# Fitting a minibinder to the helical face of a ComK family protein

The surface this binder covers is a helical face of a ComK family protein from Exiguobacterium. An isoleucine and a leucine sit in the middle of the patch, with arginine, lysine and glutamate side chains around them and a tyrosine toward each end. The binder is a 63-residue minibinder that lays its first two helices against this face.

Target sequence: MRHKITEETLALVPKYGPYGEPQTLLIQEQSEVVLEGHPIKLIEESCLYFGSSMRGRIEAARHILGPNRKTPVLIDWKAQTIFFPTTAKEKAECIWINFKQMKTVQKKGNTVQVEFQTGQRIDTDASAYSIERQRIKTLELAYEMQRRFQEERPMTFNKAR

Starting binder: MSNVDRLAEVLFRNRHRYSEEEFDQMFDVILEMKARGIGYPVDTPEEQERFLAYLKRKVAENQ

Backbone model:
Amino acid sequence: MRHKITEETLALVPKYGPYGEPQTLLIQEQSEVVLEGHPIKLIEESCLYFGSSMRGRIEAARHILGPNRKTPVLIDWKAQTIFFPTTAKEKAECIWINFKQMKTVQKKGNTVQVEFQTGQRIDTDASAYSIERQRIKTLELAYEMQRRFQEERPMTFNKAR
Amino acid sequence: MSNVDRLAEVLFRNRHRYSEEEFDQMFDVILEMKARGIGYPVDTPEEQERFLAYLKRKVAENQ
């Protein structure tokens, strides 16, 4: 298992090869690479690398956030690497986004564009409202996990004033 | 200057004061405020209490 999701990973975008085989465009801060397999498989593998199953992590997140079908998945809690899905994780068009890497989301014509801290961008069929809602729900998860396991203080995000 | 994350943190810190439904509705008000470019001062405890009351009032108006 050479490739894993890191804090430098911005998004996992579903792709398909010439014969319909599932692939993932792994968008990193300084590169993009196409990997074999659907994005959810890479999420599952990264969870196992960090010591537990994706199913268990989803159950824990639902305990904190309440029931939902678009549950964020915490990959590496020391780095606060948490990805949220743009739609139900079972859907073929589901994109996974690192909440800390996201800068803005805007409707652009008939599509929605997510811009990352690096200036890189992706398009999605999810609404801008839904994406921002998901980002802030992921922030709630990060806040509560930090409160329980490291400090009683809020998670530090870029608080530039 | 407050941004949406600071407003959301005030609500998260006070989650225990509200039902799941109220919390969700107040959370959606914050998202609407961001969409409209509306801020709210939350630098002091008194300002934070006013903000929480504002959210609850907006939820009631949306009922």

All structures and binding outcomes here are computed from models of the complex, and none is measured. Each mutant is made from, and compared with, the best design so far, which I call the reference. At first that is the starting binder.

## The aromatic contacts and their charged neighbours

The first mutant is D28E, in binder helix 2. Between it and the reference, the better predicted binder is the reference. Binder D28 forms a hydrogen bond to target Y129 and a salt bridge with target R133, whereas the mutant cannot be placed reliably on the target. Glutamate keeps the charge but adds a methylene, so the extra reach may put the carboxylate out of register with those partners.

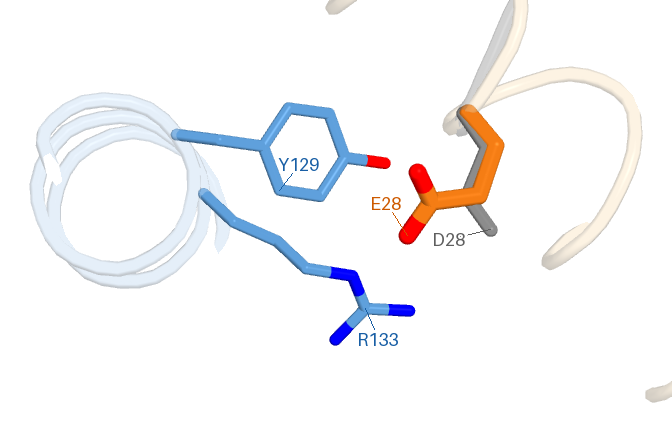
D28E overlaid on the reference pose, with the old side chain in gray, the new one in orange and target Y129 and R133 in blue. These views use one predicted model apiece and draw its polar contacts as dashes; the discussion ignores those that don't recur across predictions.

With the reference as the baseline, F23L, also in helix 2, lowers predicted affinity. Binder F23 rests against target E140, and with leucine there the model finds no convincing binding mode. A glutamate has a nonpolar stem that a ring can cover, and the smaller leucine may fall short of it.

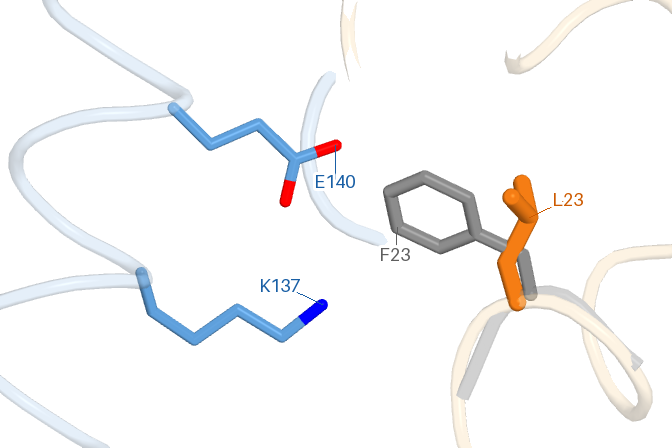
F23L overlaid on the reference pose, beside target K137 and E140.

For R15H, in helix 1, the direction of predicted binding is downward. Binder R15 makes a salt bridge with target E140, although it also lies near the like charge of target K137. The mutant's placement is uncertain. Histidine is shorter and mostly neutral, so it plausibly gives up more in attraction than it saves in repulsion.

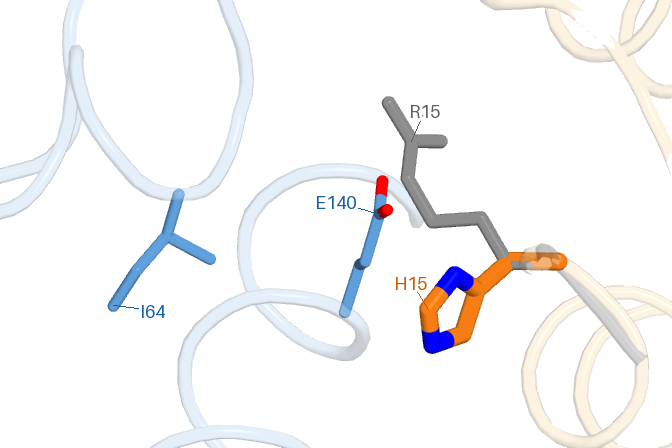
R15H overlaid on the reference pose, with target I64 and E140.

Compared with the reference, the binder carrying F12L in helix 1 shows a loss of predicted affinity. Binder F12 spans target L139, E140 and Y143, and the mutant yields no dependable pose. Leucine is still hydrophobic, which suggests that the size and flat shape of the ring matter here.

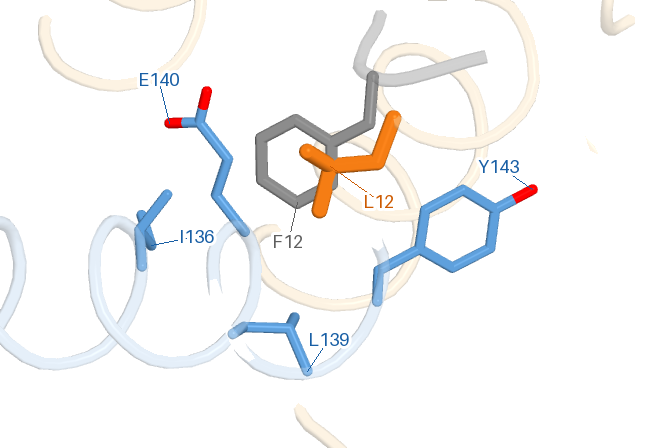
F12L among target I136, L139, E140 and Y143.

The takeaway for R15Y is that modelled binding deteriorates. Tyrosine reaches farther than histidine, but it cannot replace the salt bridge to target E140, and the complex is again poorly defined. Both results at this position fit a preference for a long, positively charged side chain.

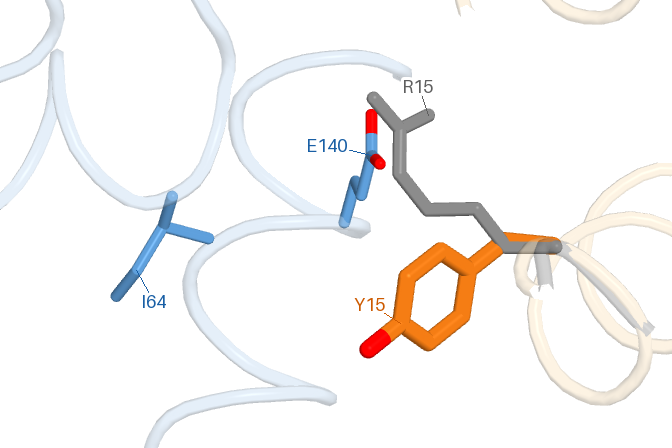
R15Y overlaid on the reference pose, near target I64 and E140.

Of the F12R mutant and the reference, the reference is expected to bind better. Arginine could in principle pair with target E140, but no trustworthy arrangement emerges to replace the ring's packing on L139, E140 and Y143. Taken with F12L, this points to a site that suits an aromatic ring better than an aliphatic or cationic side chain.

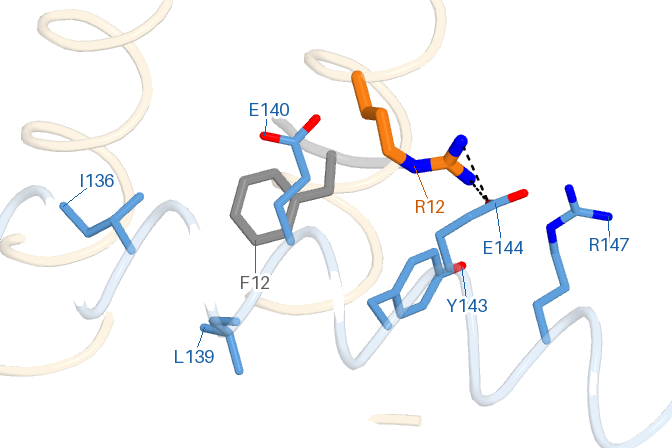
F12R with target I136, L139, E140, Y143, E144 and R147.

## The binder's N-terminus and the edges of the patch

Relative to the reference, S2R, in the binder's N-terminal loop, raises predicted affinity by a wide margin. Serine has no lasting contact with the target. Arginine reaches a target strand, hydrogen bonds to the backbone of M102 and K103, and lies against K103 and R135. A guanidinium group is a good donor for backbone carbonyls, and this added anchor seems to outweigh both the nearby positive charge of R135 and the loss of packing between binder F27 and target R133. The S2R mutant becomes the reference.

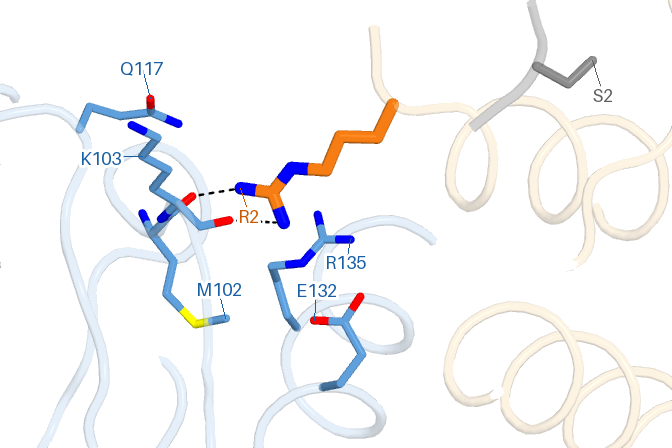
S2R with the earlier binder overlaid on the new pose, showing target M102, K103, Q117, E132 and R135.

With E9I, in helix 1, predicted binding moves sharply downward. Binder E9 only grazes target L139, and the mutant has no well-defined position on the target. Losing so slight a contact does not explain a drop this large. The change is not kept.

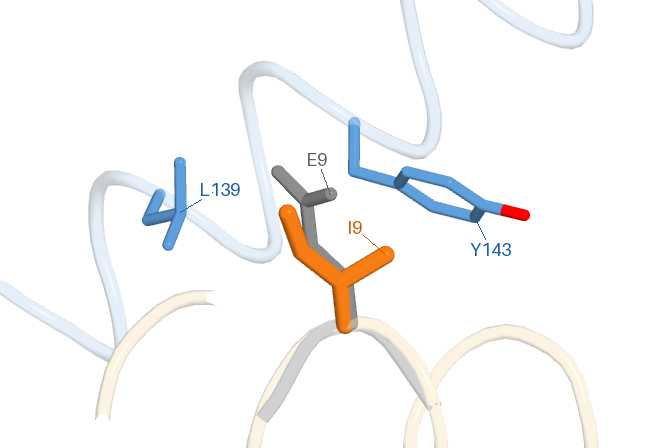
E9I overlaid on the reference pose, beside target L139 and Y143.

The next mutant combines E9I with K34N in helix 2, and it shows a gain in predicted affinity over the reference. Binder I9 now packs against target Y143, a natural partner for a branched hydrophobic side chain. At the other end of the patch, binder K34 leans on target E132, while its replacement N34 only brushes it.

Since E9I alone fares so poorly, K34N makes the difference when I9 is present, though its contacts do not show why. K34N is not tested alone, so we cannot tell whether I9 adds to the gain. Both changes join S2R in the reference.

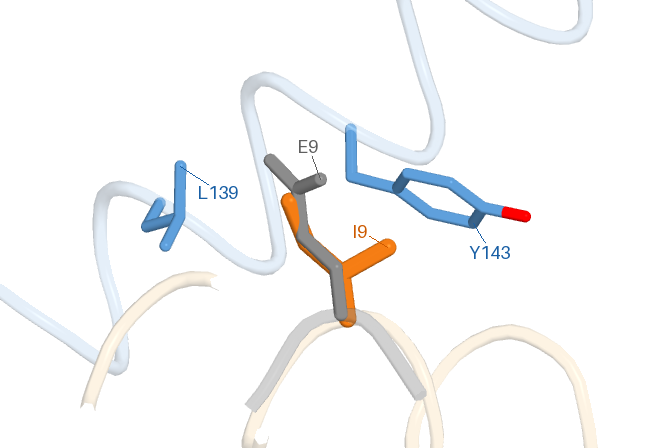
E9I in the mutant that also carries K34N, with target L139 and Y143.

## Around the target's tyrosines, and binder helix 3

For L31I, in helix 2, the upshot is that computed binding improves. Leucine and isoleucine both contact target Y129, R133 and I136, but in the mutant binder A35 also settles against Y129. Moving the side chain's branch closer to the backbone may let this part of the helix sit more snugly. L31I is carried forward into the reference.

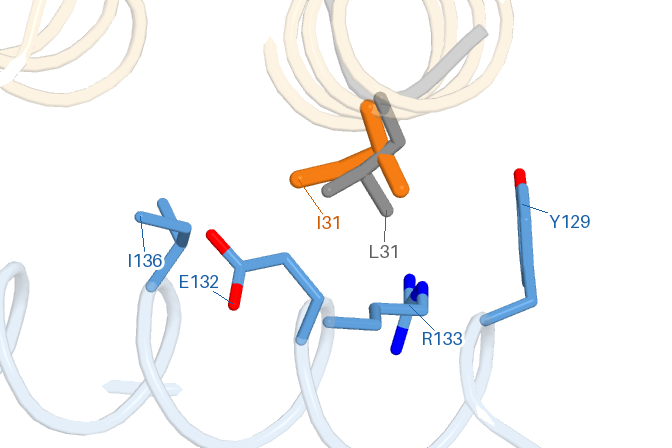
L31I among target Y129, E132, R133 and I136.

Set R13Y, in helix 1, beside the reference, and the better predicted binder is the reference. Arginine and tyrosine alike make only glancing contact with target Y143. The new ring gains no real packing, and the contacts leave the decline unexplained.

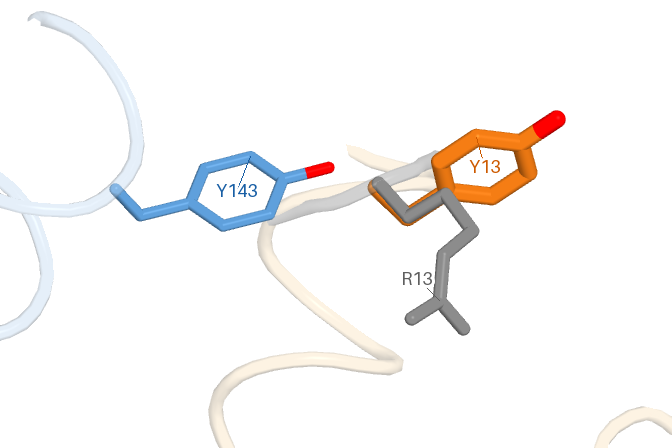
R13Y next to target Y143.

E47D, in helix 3, keeps predicted affinity at about the baseline. Neither side chain has a persistent target contact, and the charge is unchanged. The salt bridge from binder R15 to target E140 is absent in this model, a hint that this one pairing may not be all that R15 offers. The reference keeps E47.

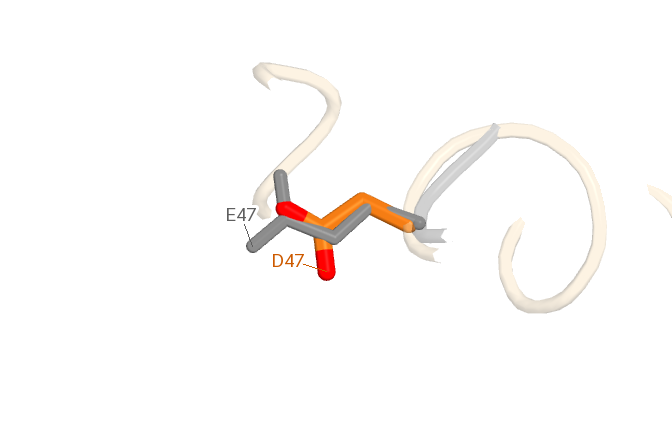
E47D on the binder, with no target residue close enough to draw.

## The stretch from target E132 to E140

For D5W, in helix 1, expected binding heads steeply downward. Binder D5 forms a salt bridge with target R135 and sits against L139, while the tryptophan mutant cannot be docked with any certainty. The likely trouble is a lost charge pair together with a bulky ring in a spot suited to a small side chain.

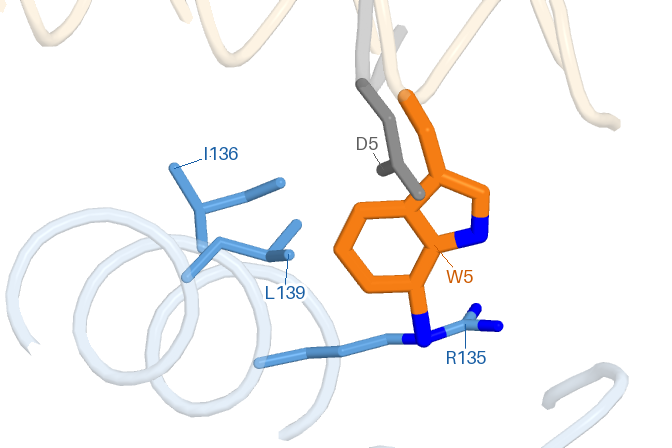
D5W with target R135, I136 and L139.

Against the reference, the binder carrying F27N and N34Q, both in helix 2, shows a large loss of predicted affinity. Binder F27 covers target R133, I136 and K137, but N27 scarcely reaches E132 and I136. Binder N34, which hydrogen bonds to target E132 in the current reference, gives way to a glutamine with no stable contact.

The effects extend to the N-terminus: binder R2 loses its bond to the target M102 backbone and its packing on K103, and binder V4 comes off target I136. Replacing a central hydrophobic ring with a small amide is a plausible cause, but neither change is tested separately.

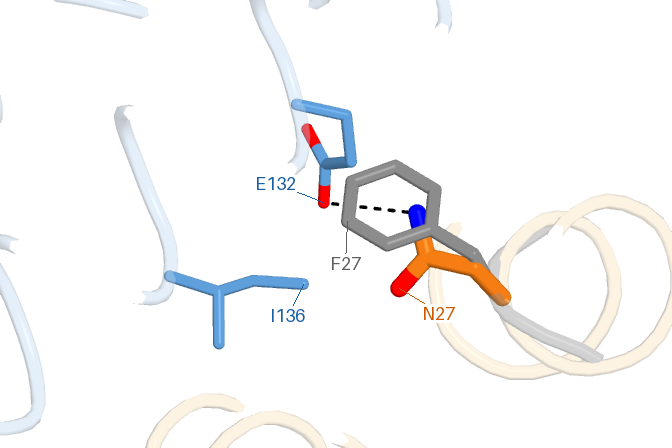
F27N with the earlier binder overlaid on the new pose, showing target E132 and I136.

Pair R2M in the N-terminal loop with F23N in helix 2, and the takeaway is that predicted binding weakens. Methionine cannot reproduce R2's hydrogen bonds to the target strand, or the salt bridge R2 makes with target E132 in this reference, and it only skims E132 and R135. N23 lacks the hold that F23 has on target E140.

Elsewhere, binder R13 gains packing on target Y143, but binder F12, R15 and A35 lose their respective interactions with target L139, E140 and Y129. Each change removes contacts, so the loss cannot be assigned to just one.

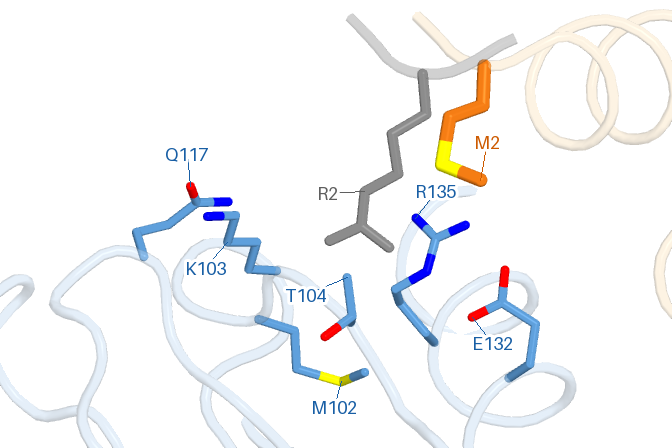
R2M with target M102, K103, T104, Q117, E132 and R135.

Between the F23R mutant and the reference, the better predicted binder is the reference, by far. Although F23 lies against the acidic target E140, arginine forms no salt bridge or other steady contact there. Binder F12 and R13 gain packing on target E144 and Y143 respectively, and binder D28 gains a hydrogen bond to target Y129. Meanwhile, binder R2 loses its grip on target M102 and K103.

My reading is that the ring helps seat the whole binder. That fits the poorer predictions for every mutant that replaces it, whether with leucine, asparagine or arginine.

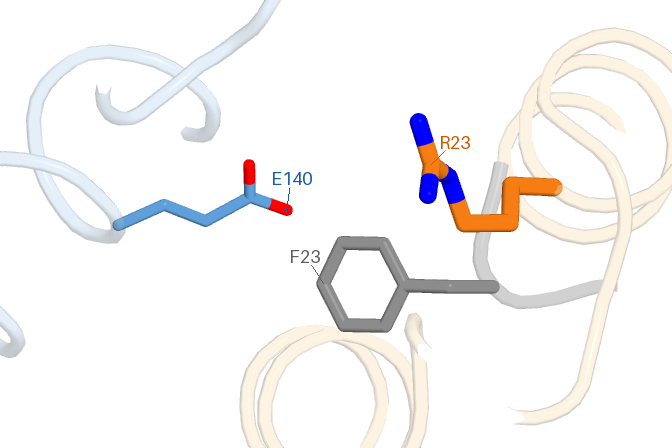
F23R beside target E140.

## The interface as a whole

The best design of the series carries S2R, E9I, L31I and K34N. It is predicted to bind far better than the starting binder, and its interface is modelled with confidence.

Final binder: MRNVDRLAIVLFRNRHRYSEEEFDQMFDVIIEMNARGIGYPVDTPEEQERFLAYLKRKVAENQ

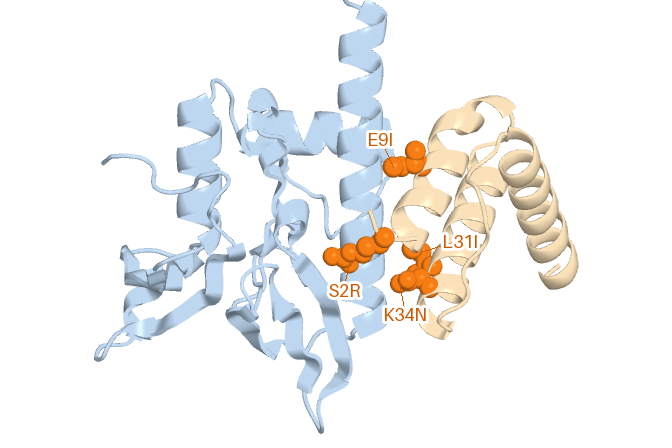
The whole final complex, with the target in pale blue, the binder in pale orange and the side chains that differ from the start as orange spheres.

The predictions favor a hydrophobic centre built on phenylalanines at binder positions 12, 23 and 27. These cover target I136, L139 and Y143 along with the charged side chains beside them, though the evidence for F27 comes from its contacts and a double mutant. Smaller nonpolar residues fill in around them: binder V4 on target I136, and binder I31 and A35 toward target Y129, with isoleucine preferred over leucine at 31. Binder I9, on target Y143, is favored only in the company of N34, which hydrogen bonds to target E132.

Around that centre, the models favor polar side chains with the appropriate reach. On the binder, that means arginine at 2 for the backbone of target M102 and K103, arginine at 15 for target E140 and E144, and aspartates at 5 and 28 for target R135 and R133. They argue against trading the rings for smaller or charged residues, lengthening D28, neutralizing R15, or placing tryptophan at 5 or tyrosine at 13.